Student: The target is a DUF4440 domain-containing protein from Pseudonocardiaceae: MSDVPAEVQRLHRVLATWLGADCDPAVLTEFRDSHAEDFALITTEGAVLTAEELFTALAGAGNSAPGLAIEVDEIAIVAESPEFTVVRFREVHHHDGTSTTRRTTAVLRRTPDGLRWQHVHETAI

The starting binder is a nanobody: EVQLVESGGGLVKPGGSLRLSCAASGFTFSDYNMAWFRQAPGKEREFVSAIGSDGTLLYARSVKGRFTISRDNAKNSLYLQMNSLRAEDTAVYYCAANRSRDPLEWILTFDYWGQGTLVTVSS

Co-folded model of the target and the binder:
């Protein structure tokens, strides 16, 4: 069974918990530790964020969106090698009675200690 | 040309209140999400609060219950009412704007930024 779909679901549950509930700081640590040191995010606006920039922003934003839920579906493996998996999926973010949707392509690096998120590129739909 | 101009900063004693304003021009204000960020000396810029074009509100944990963000689309203005101020609220406060439909991006980065207004909380 592929571990990538489960990891995509897990990471988005962790993120929703951090942003959407009053929770243990260890939740943010779990999120941060899931990423490669050279991780970068391309936002739906086209901005490039480094791992440090992303984690600094998140550290200040715990429970900033109370009740946030993130649903992930349409998970597809786009390409795979022993070292990397390229995955595409749809995210639906529910908050305050409304929702937004994005389609995300991510690169996950396979390491001896597990999967690490290396790159994420998000497009609003 | 897009411009965001903050005002209302100043010196205030702990426990006091202050109201920041941000005057916006050069874009259709009602279409944009607006946010306040702050940067204390020697620290990274951090998220304070955001208000979406649809009225969605976000607050950093450290300010929730003490600060209130609001906007007046008729005046192209963003406000931050800051109550129960503490020494750790001392920072330069920045107004920011973007068009992202996703509130999670409102804590990350923005297309346009103001020059900032200094708030000092001290005895």
């Amino acid at each position: 069974m592929s571990d990538v779909p489960a990891e995509v679901q897990r990471l988005h549950r962790v993120l929703a918990t951090w942003l959407g509930a009053d929770c243990d700081p260890a939740v943010l640590t779990e999120f941060r530790d899931s990423h490669a040191e050279d991780f970068a995010l391309i936002t739906t606006e086209g901005a490039v964020l480094t791992a440090e920039e992303l984690f600094t922003a998140l550290a200040g934003a715990g429970n900033s969106a109370p009740g946030l839920a993130i649903e992930v579906d349409e998970i597809a493996i786009v390409a795979e090698s022993p070292e990397f998996t390229v995955v595409r999926f749809r995210e639906v973010h529910h908050h305050d009675g409304t929702s937004t949707t994005r389609r995300t392509t991510a690169v996950l690096r396979r390491t001896p200690d597990g999967l690490r998120w290396q790159h994420v590129h998000e497009t609003a739909i | 040309e897009v411009q965001l101009v903050e005002s209302g900063g100043g010196l205030v004693k702990p426990g006091g209140s202050l109201r920041l304003s941000c005057a916006a021009s050069g874009f259709t204000f009602s279409d944009y999400n607006m946010a306040w960020f702050r940067q204390a000396p020697g620290k990274e810029r951090e998220f304070v609060s955001a208000i979406g074009s649809d009225g969605t509100l976000l607050y950093a944990r450290s300010v929730k219950g003490r600060f209130t963000i609001s906007r007046d689309n008729a005046k192209n203005s963003l406000y931050l009412q800051m109550n129960s101020l503490r020494a750790e609220d001392t920072a330069v406060y920045y107004c920011a704007a973007n068009r992202s439909r996703d509130p999670l991006e409102w804590i990350l980065t923005f297309d346009y930024w103001g020059q900032g207004t200094l708030v000092t909380v001290s005895s």

Where do they meet?

Tutor: Mostly at the nanobody's CDR3, which faces target Thr43 to Glu45, His93, Arg102 and the nonpolar Leu19, Leu49, Ala61 and Leu68. CDR2 and the framework also touch the target. Numbering is sequential along each chain, with no antibody scheme. All structures and changes in binding here are computed, not measured at the bench.

Student: What does the first round's mutation, D102E in CDR3, do?

Tutor: Predicted affinity rises, and D102E enters the baseline, the best design so far. Binder Asp102 forms a salt bridge with target Arg102 and a hydrogen bond to His93. Glutamate keeps the bridge, bonds to target Thr100 instead and rests against Thr44. Its extra methylene probably places the charge more comfortably.

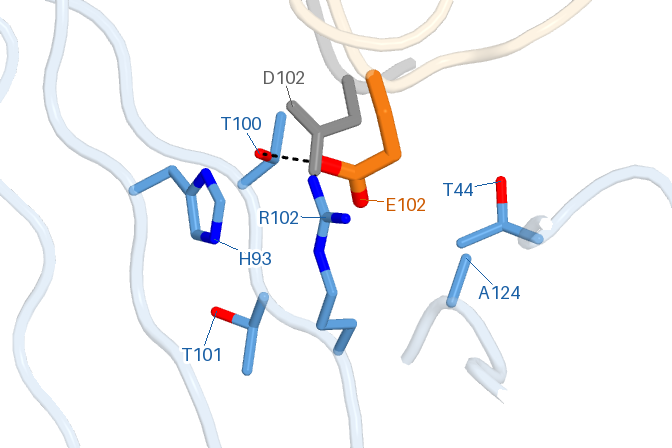
D102E near target Thr44, His93, Thr100 and Arg102, with the old side chain gray, the new one orange and target residues blue. Dashes in these pictures mark polar contacts in a single prediction; the text counts only contacts that most of the models share.

Student: And E105L, in the same loop?

Tutor: It is predicted to be severely damaging and is dropped. Binder Glu105 lies against target Thr43 and hydrogen-bonds to the side chain and backbone of Thr44. Leucine's side chain cannot make those bonds, a likely cause, though this variant has no reliable modelled position to inspect.

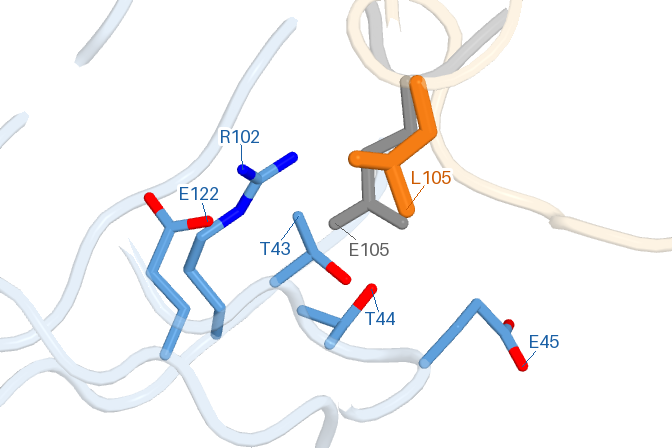
E105L beside target Thr43, Thr44, Glu45 and Glu122.

Student: What about I107W with T109F?

Tutor: Predicted affinity falls steeply, so the baseline stands. In CDR3, Ile107 touches target Ala61, while Thr109 touches target Ala47 and Leu49. Aromatic rings may be too bulky here, but the new arrangement is uncertain, and neither mutation can be blamed alone.

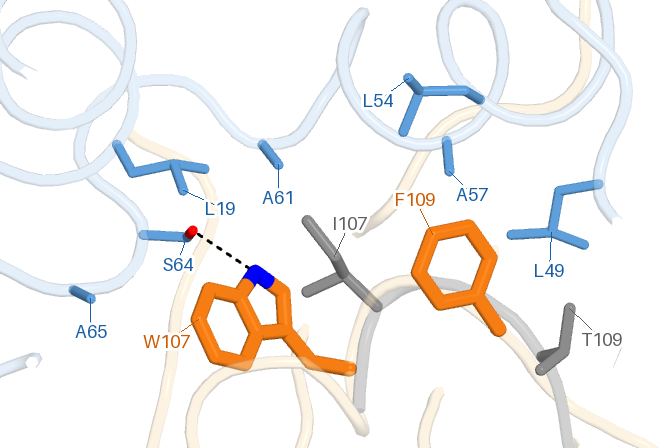
I107W and T109F among target Leu19, Leu49, Leu54 and Ala61.

Student: How does Y59A in CDR2 fare?

Tutor: It is predicted to be advantageous and is kept. Binder Tyr59 only grazes target Asn63 and Ser64, whereas Ala59 makes a backbone-to-backbone hydrogen bond with Ser64. Removing the ring may let the main chains approach.

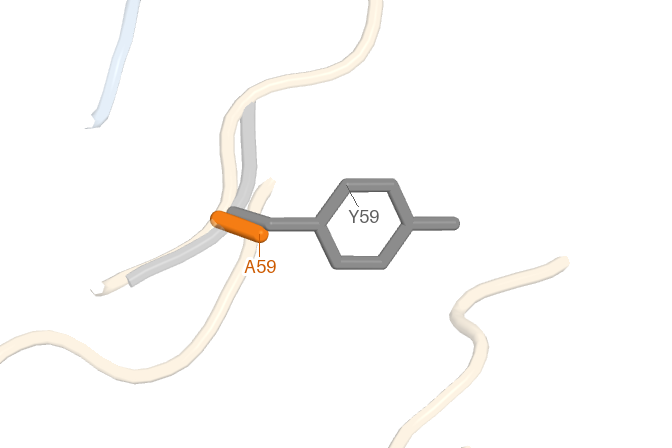
Y59A, with no target residue near enough to draw.

Student: What comes of pairing T56R in CDR2 with P103V in CDR3?

Tutor: Predicted affinity rises, and both join the baseline. Binder Thr56 hardly reaches target His95 and Asp96. Arginine hydrogen-bonds to the side chain and backbone of His95 and lies along Asp96 and Thr98. Binder Pro103 skims target Thr100, while valine settles against target His95. Either mutation or both could supply the gain.

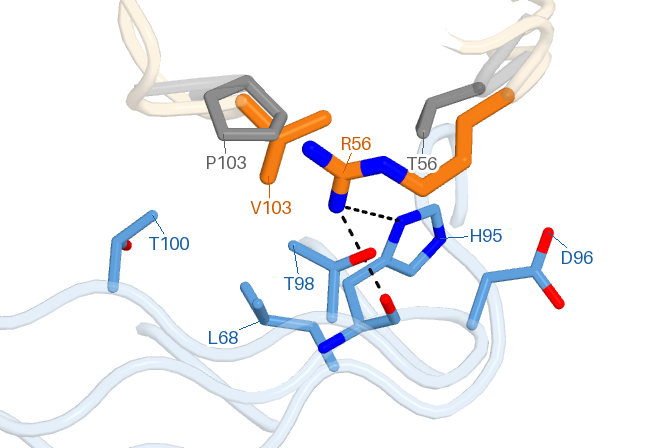
T56R and P103V with target His95, Asp96, Thr98 and Thr100.

Student: And R56I on that baseline?

Tutor: Predicted affinity falls sharply, so arginine stays. Isoleucine loses the hydrogen bonds and only brushes target His95, Asp96 and Thr98. Binder Val103 also loses its packing against His95. This patch seems to suit a long hydrogen-bond donor.

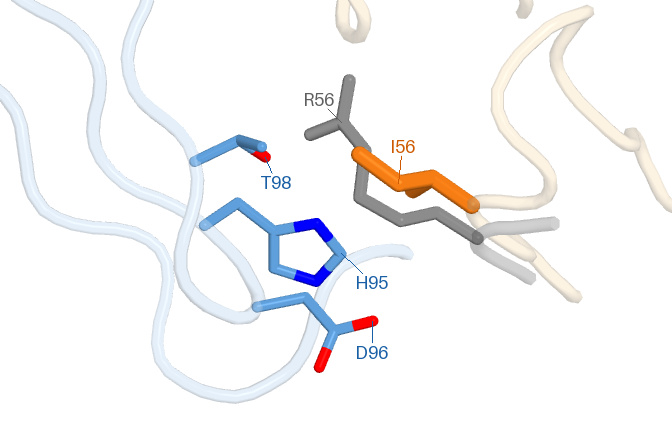
R56I facing target His95, Asp96 and Thr98.

Student: What happens with R101Y in CDR3?

Tutor: It is predicted to be very damaging and is discarded. Binder Arg101 has only glancing contact with target Ser99 and Thr100, as tyrosine does with Glu45 and Thr100. The contacts don't explain the loss.

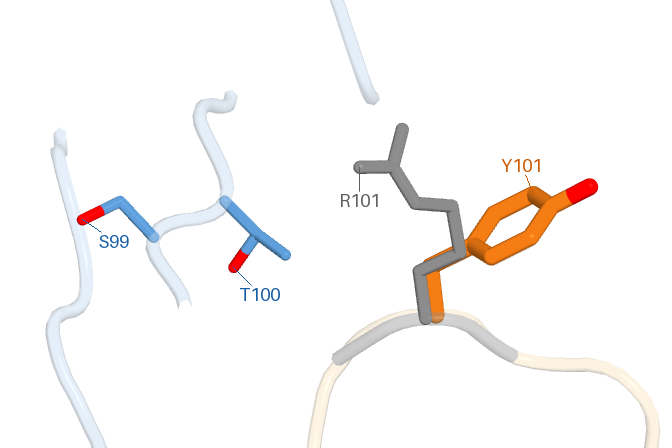
R101Y near target Ser99 and Thr100.

Student: What does E105Q do?

Tutor: Predicted affinity falls, and binder Glu105 remains. Glutamine touches target Thr43 and Glu45 but loses the bonds to Thr44, although binder Ser100 gains one to Glu45. Removing a negative charge near target Glu45 and Glu122 might look helpful, yet both glutamine and leucine suggest that bonding to Thr44 matters more.

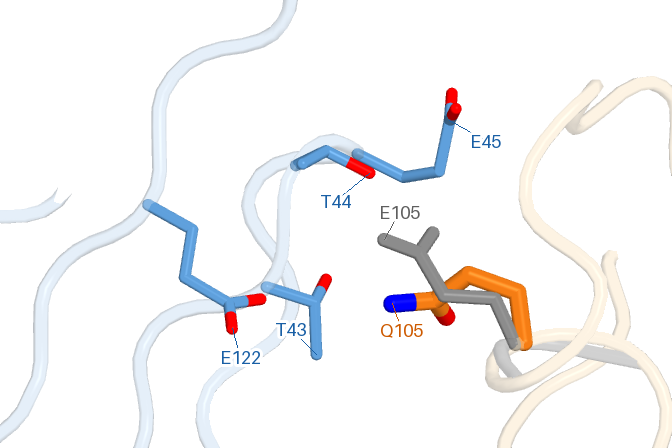
E105Q alongside target Thr43, Thr44, Glu45 and Glu122.

Student: And A59R, back in CDR2?

Tutor: It is predicted to be tolerated, with little change, so the baseline keeps alanine. The backbone bond to target Ser64 survives, while binder Lys64 loses its bond to the backbone of target Asn63. Smallness is apparently unnecessary: alanine and arginine both allow the backbone bond that the tyrosine version lacks.

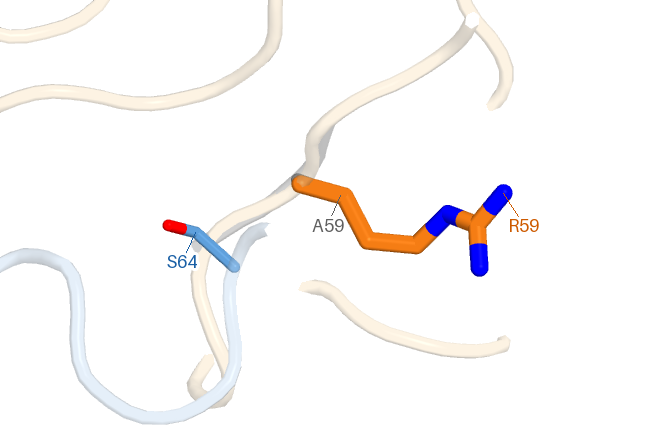
A59R next to target Ser64.

Student: How does the round with L57V and L108F go?

Tutor: The pair is predicted to be damaging, and neither is kept. In CDR2, Leu57 skims target Ser64 and His95, and valine skims only His95. In CDR3, Phe108 retains leucine's contact with target Leu49 and adds Leu54 and Ala57. Binder Glu44 also gains a hydrogen bond to target Thr56. These added contacts don't account for the decline, and the mutations' effects cannot be separated.

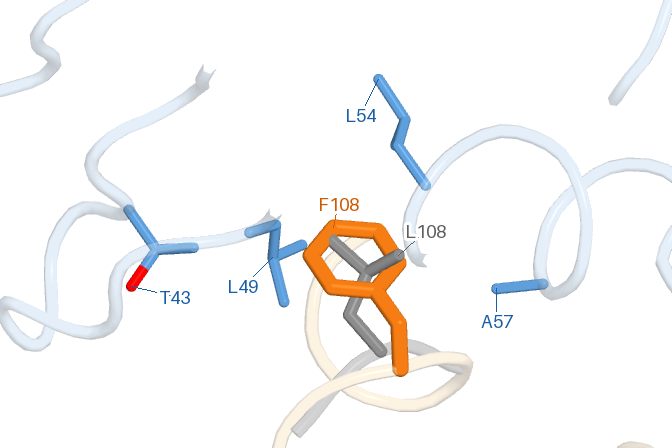
L108F among target Thr43, Leu49, Leu54 and Ala57.

Student: What about L104W in CDR3?

Tutor: Predicted affinity is about level, and leucine stays. Binder Leu104 nestles against target Leu19, Leu68 and His93, whereas tryptophan meets Leu15, Leu19, Leu41 and Leu54. Binder Ile107 gains contact with target Leu58, while binder Thr109 loses target Ala47. It looks like an even exchange of hydrophobic packing.

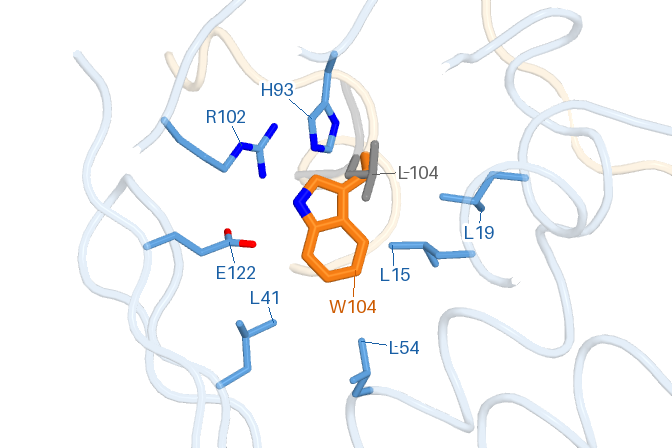
L104W with target Leu15, Leu19, Leu41, Leu54 and His93.

Student: What if E102D restores the original aspartate?

Tutor: Predicted affinity falls a long way, so glutamate is retained. Aspartate keeps the bridge to target Arg102 and the bond to Thr100, and adds a bond to His93. However, it no longer rests on target Thr44, and binder Glu105 loses its bond to that residue's backbone. As in the first round, reach appears to matter alongside charge.

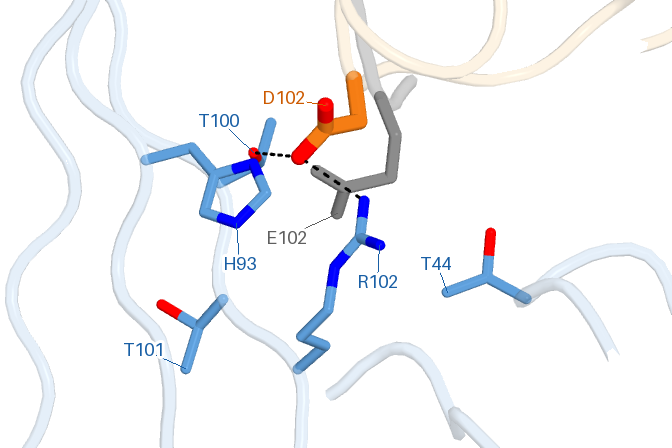
E102D near target Thr44, His93, Thr100 and Arg102.

Student: How does I107Q turn out?

Tutor: It is predicted to be highly damaging and is rejected. Glutamine trades isoleucine's packing against target Ala61 for a hydrogen bond to Ser64. Meanwhile binder Ala59 loses its backbone bond to Ser64, and binder Leu58 and Arg61 come away from target Ala65 and Gly62, respectively. The new polar contact seems to unsettle its neighbours.

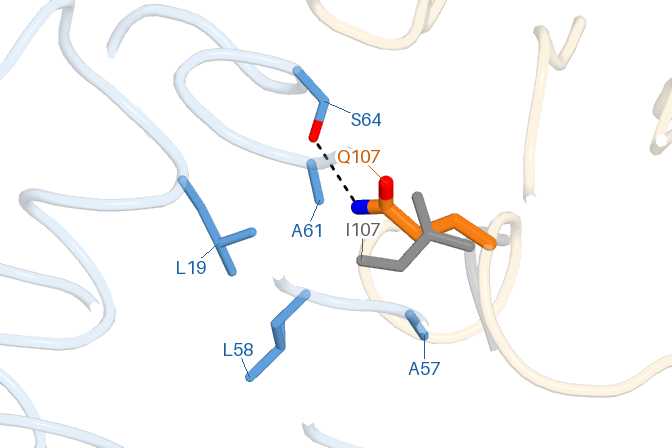
I107Q beside target Leu19, Ala61 and Ser64.

Student: And S100Y together with I107Y?

Tutor: Predicted affinity falls heavily, leaving the baseline unchanged. Binder Tyr100 touches target Glu45 as serine does, and binder Tyr107 keeps target Ala61 while adding Leu19. Crowding is possible, but the contacts show neither a clear cause nor which mutation is responsible.

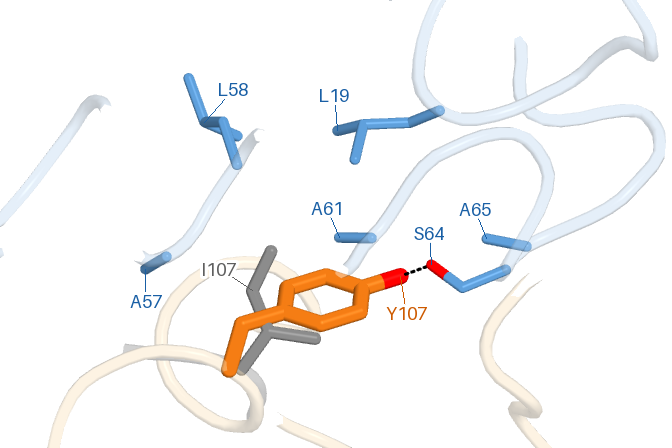
I107Y among target Leu19, Ala57, Leu58 and Ala61.

Student: What does S100H do?

Tutor: This mutation is predicted to be strongly damaging, so serine stays. Histidine still touches target Glu45, but binder Glu102, Glu105 and Ile107 lose their packing against target Thr44, Thr43 and Ala61, respectively. In the binder's framework, Glu44 gains a bond to target Thr56 and Phe47 meets target Ala61. The larger residue may shift CDR3 at a cost those gains cannot repay.

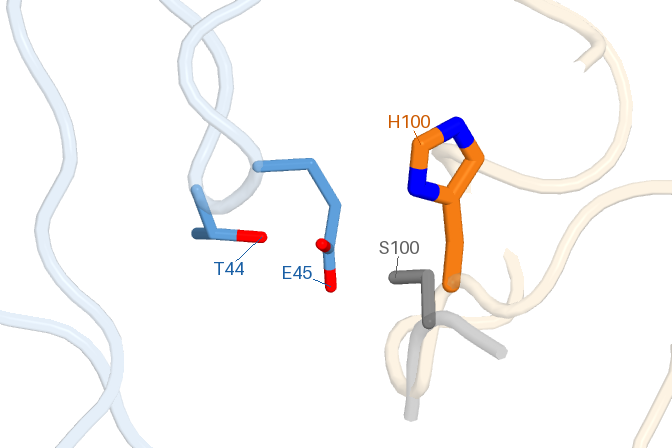
S100H next to target Thr44 and Glu45.

Student: Which design comes out best overall?

Tutor: The one carrying T56R, Y59A, D102E and P103V. Its predicted affinity is far above the starting design's, and its interface is modelled with confidence.

Its sequence is: EVQLVESGGGLVKPGGSLRLSCAASGFTFSDYNMAWFRQAPGKEREFVSAIGSDGRLLAARSVKGRFTISRDNAKNSLYLQMNSLRAEDTAVYYCAANRSREVLEWILTFDYWGQGTLVTVSS

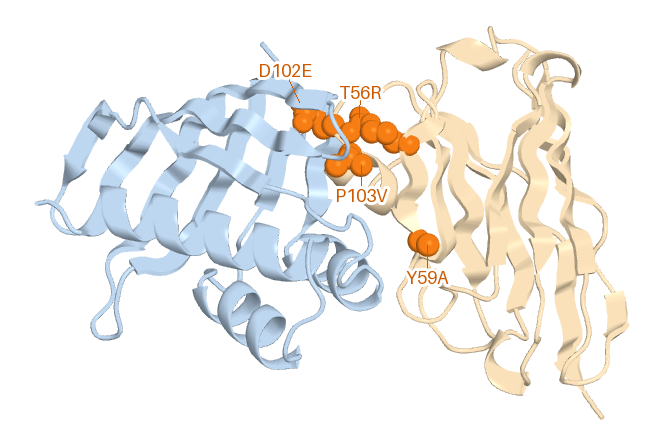
The whole final complex, with the target pale blue, the binder pale orange and side chains that differ from the start as orange spheres.

Student: So what does this target want from a binder?

Tutor: In CDR3, the predictions favor Glu102 reaching target Thr100 and Arg102, Glu105 bonding to target Thr44, and a small Ser100. They also favor nonpolar packing, with binder Ile107 on target Ala61 and either leucine or tryptophan at binder position 104. In CDR2, they favor Arg56 bonding to target His95, with CDR3's Val103 alongside, and a residue at 59, alanine or arginine, that lets the backbone pair with target Ser64.

They argue against shortening binder Glu102, neutralizing Glu105, or introducing histidine at 100, tyrosine at 101 or glutamine at 107. Aromatic residues at binder positions 107 to 109 are suspect too, though that evidence comes only from paired mutations.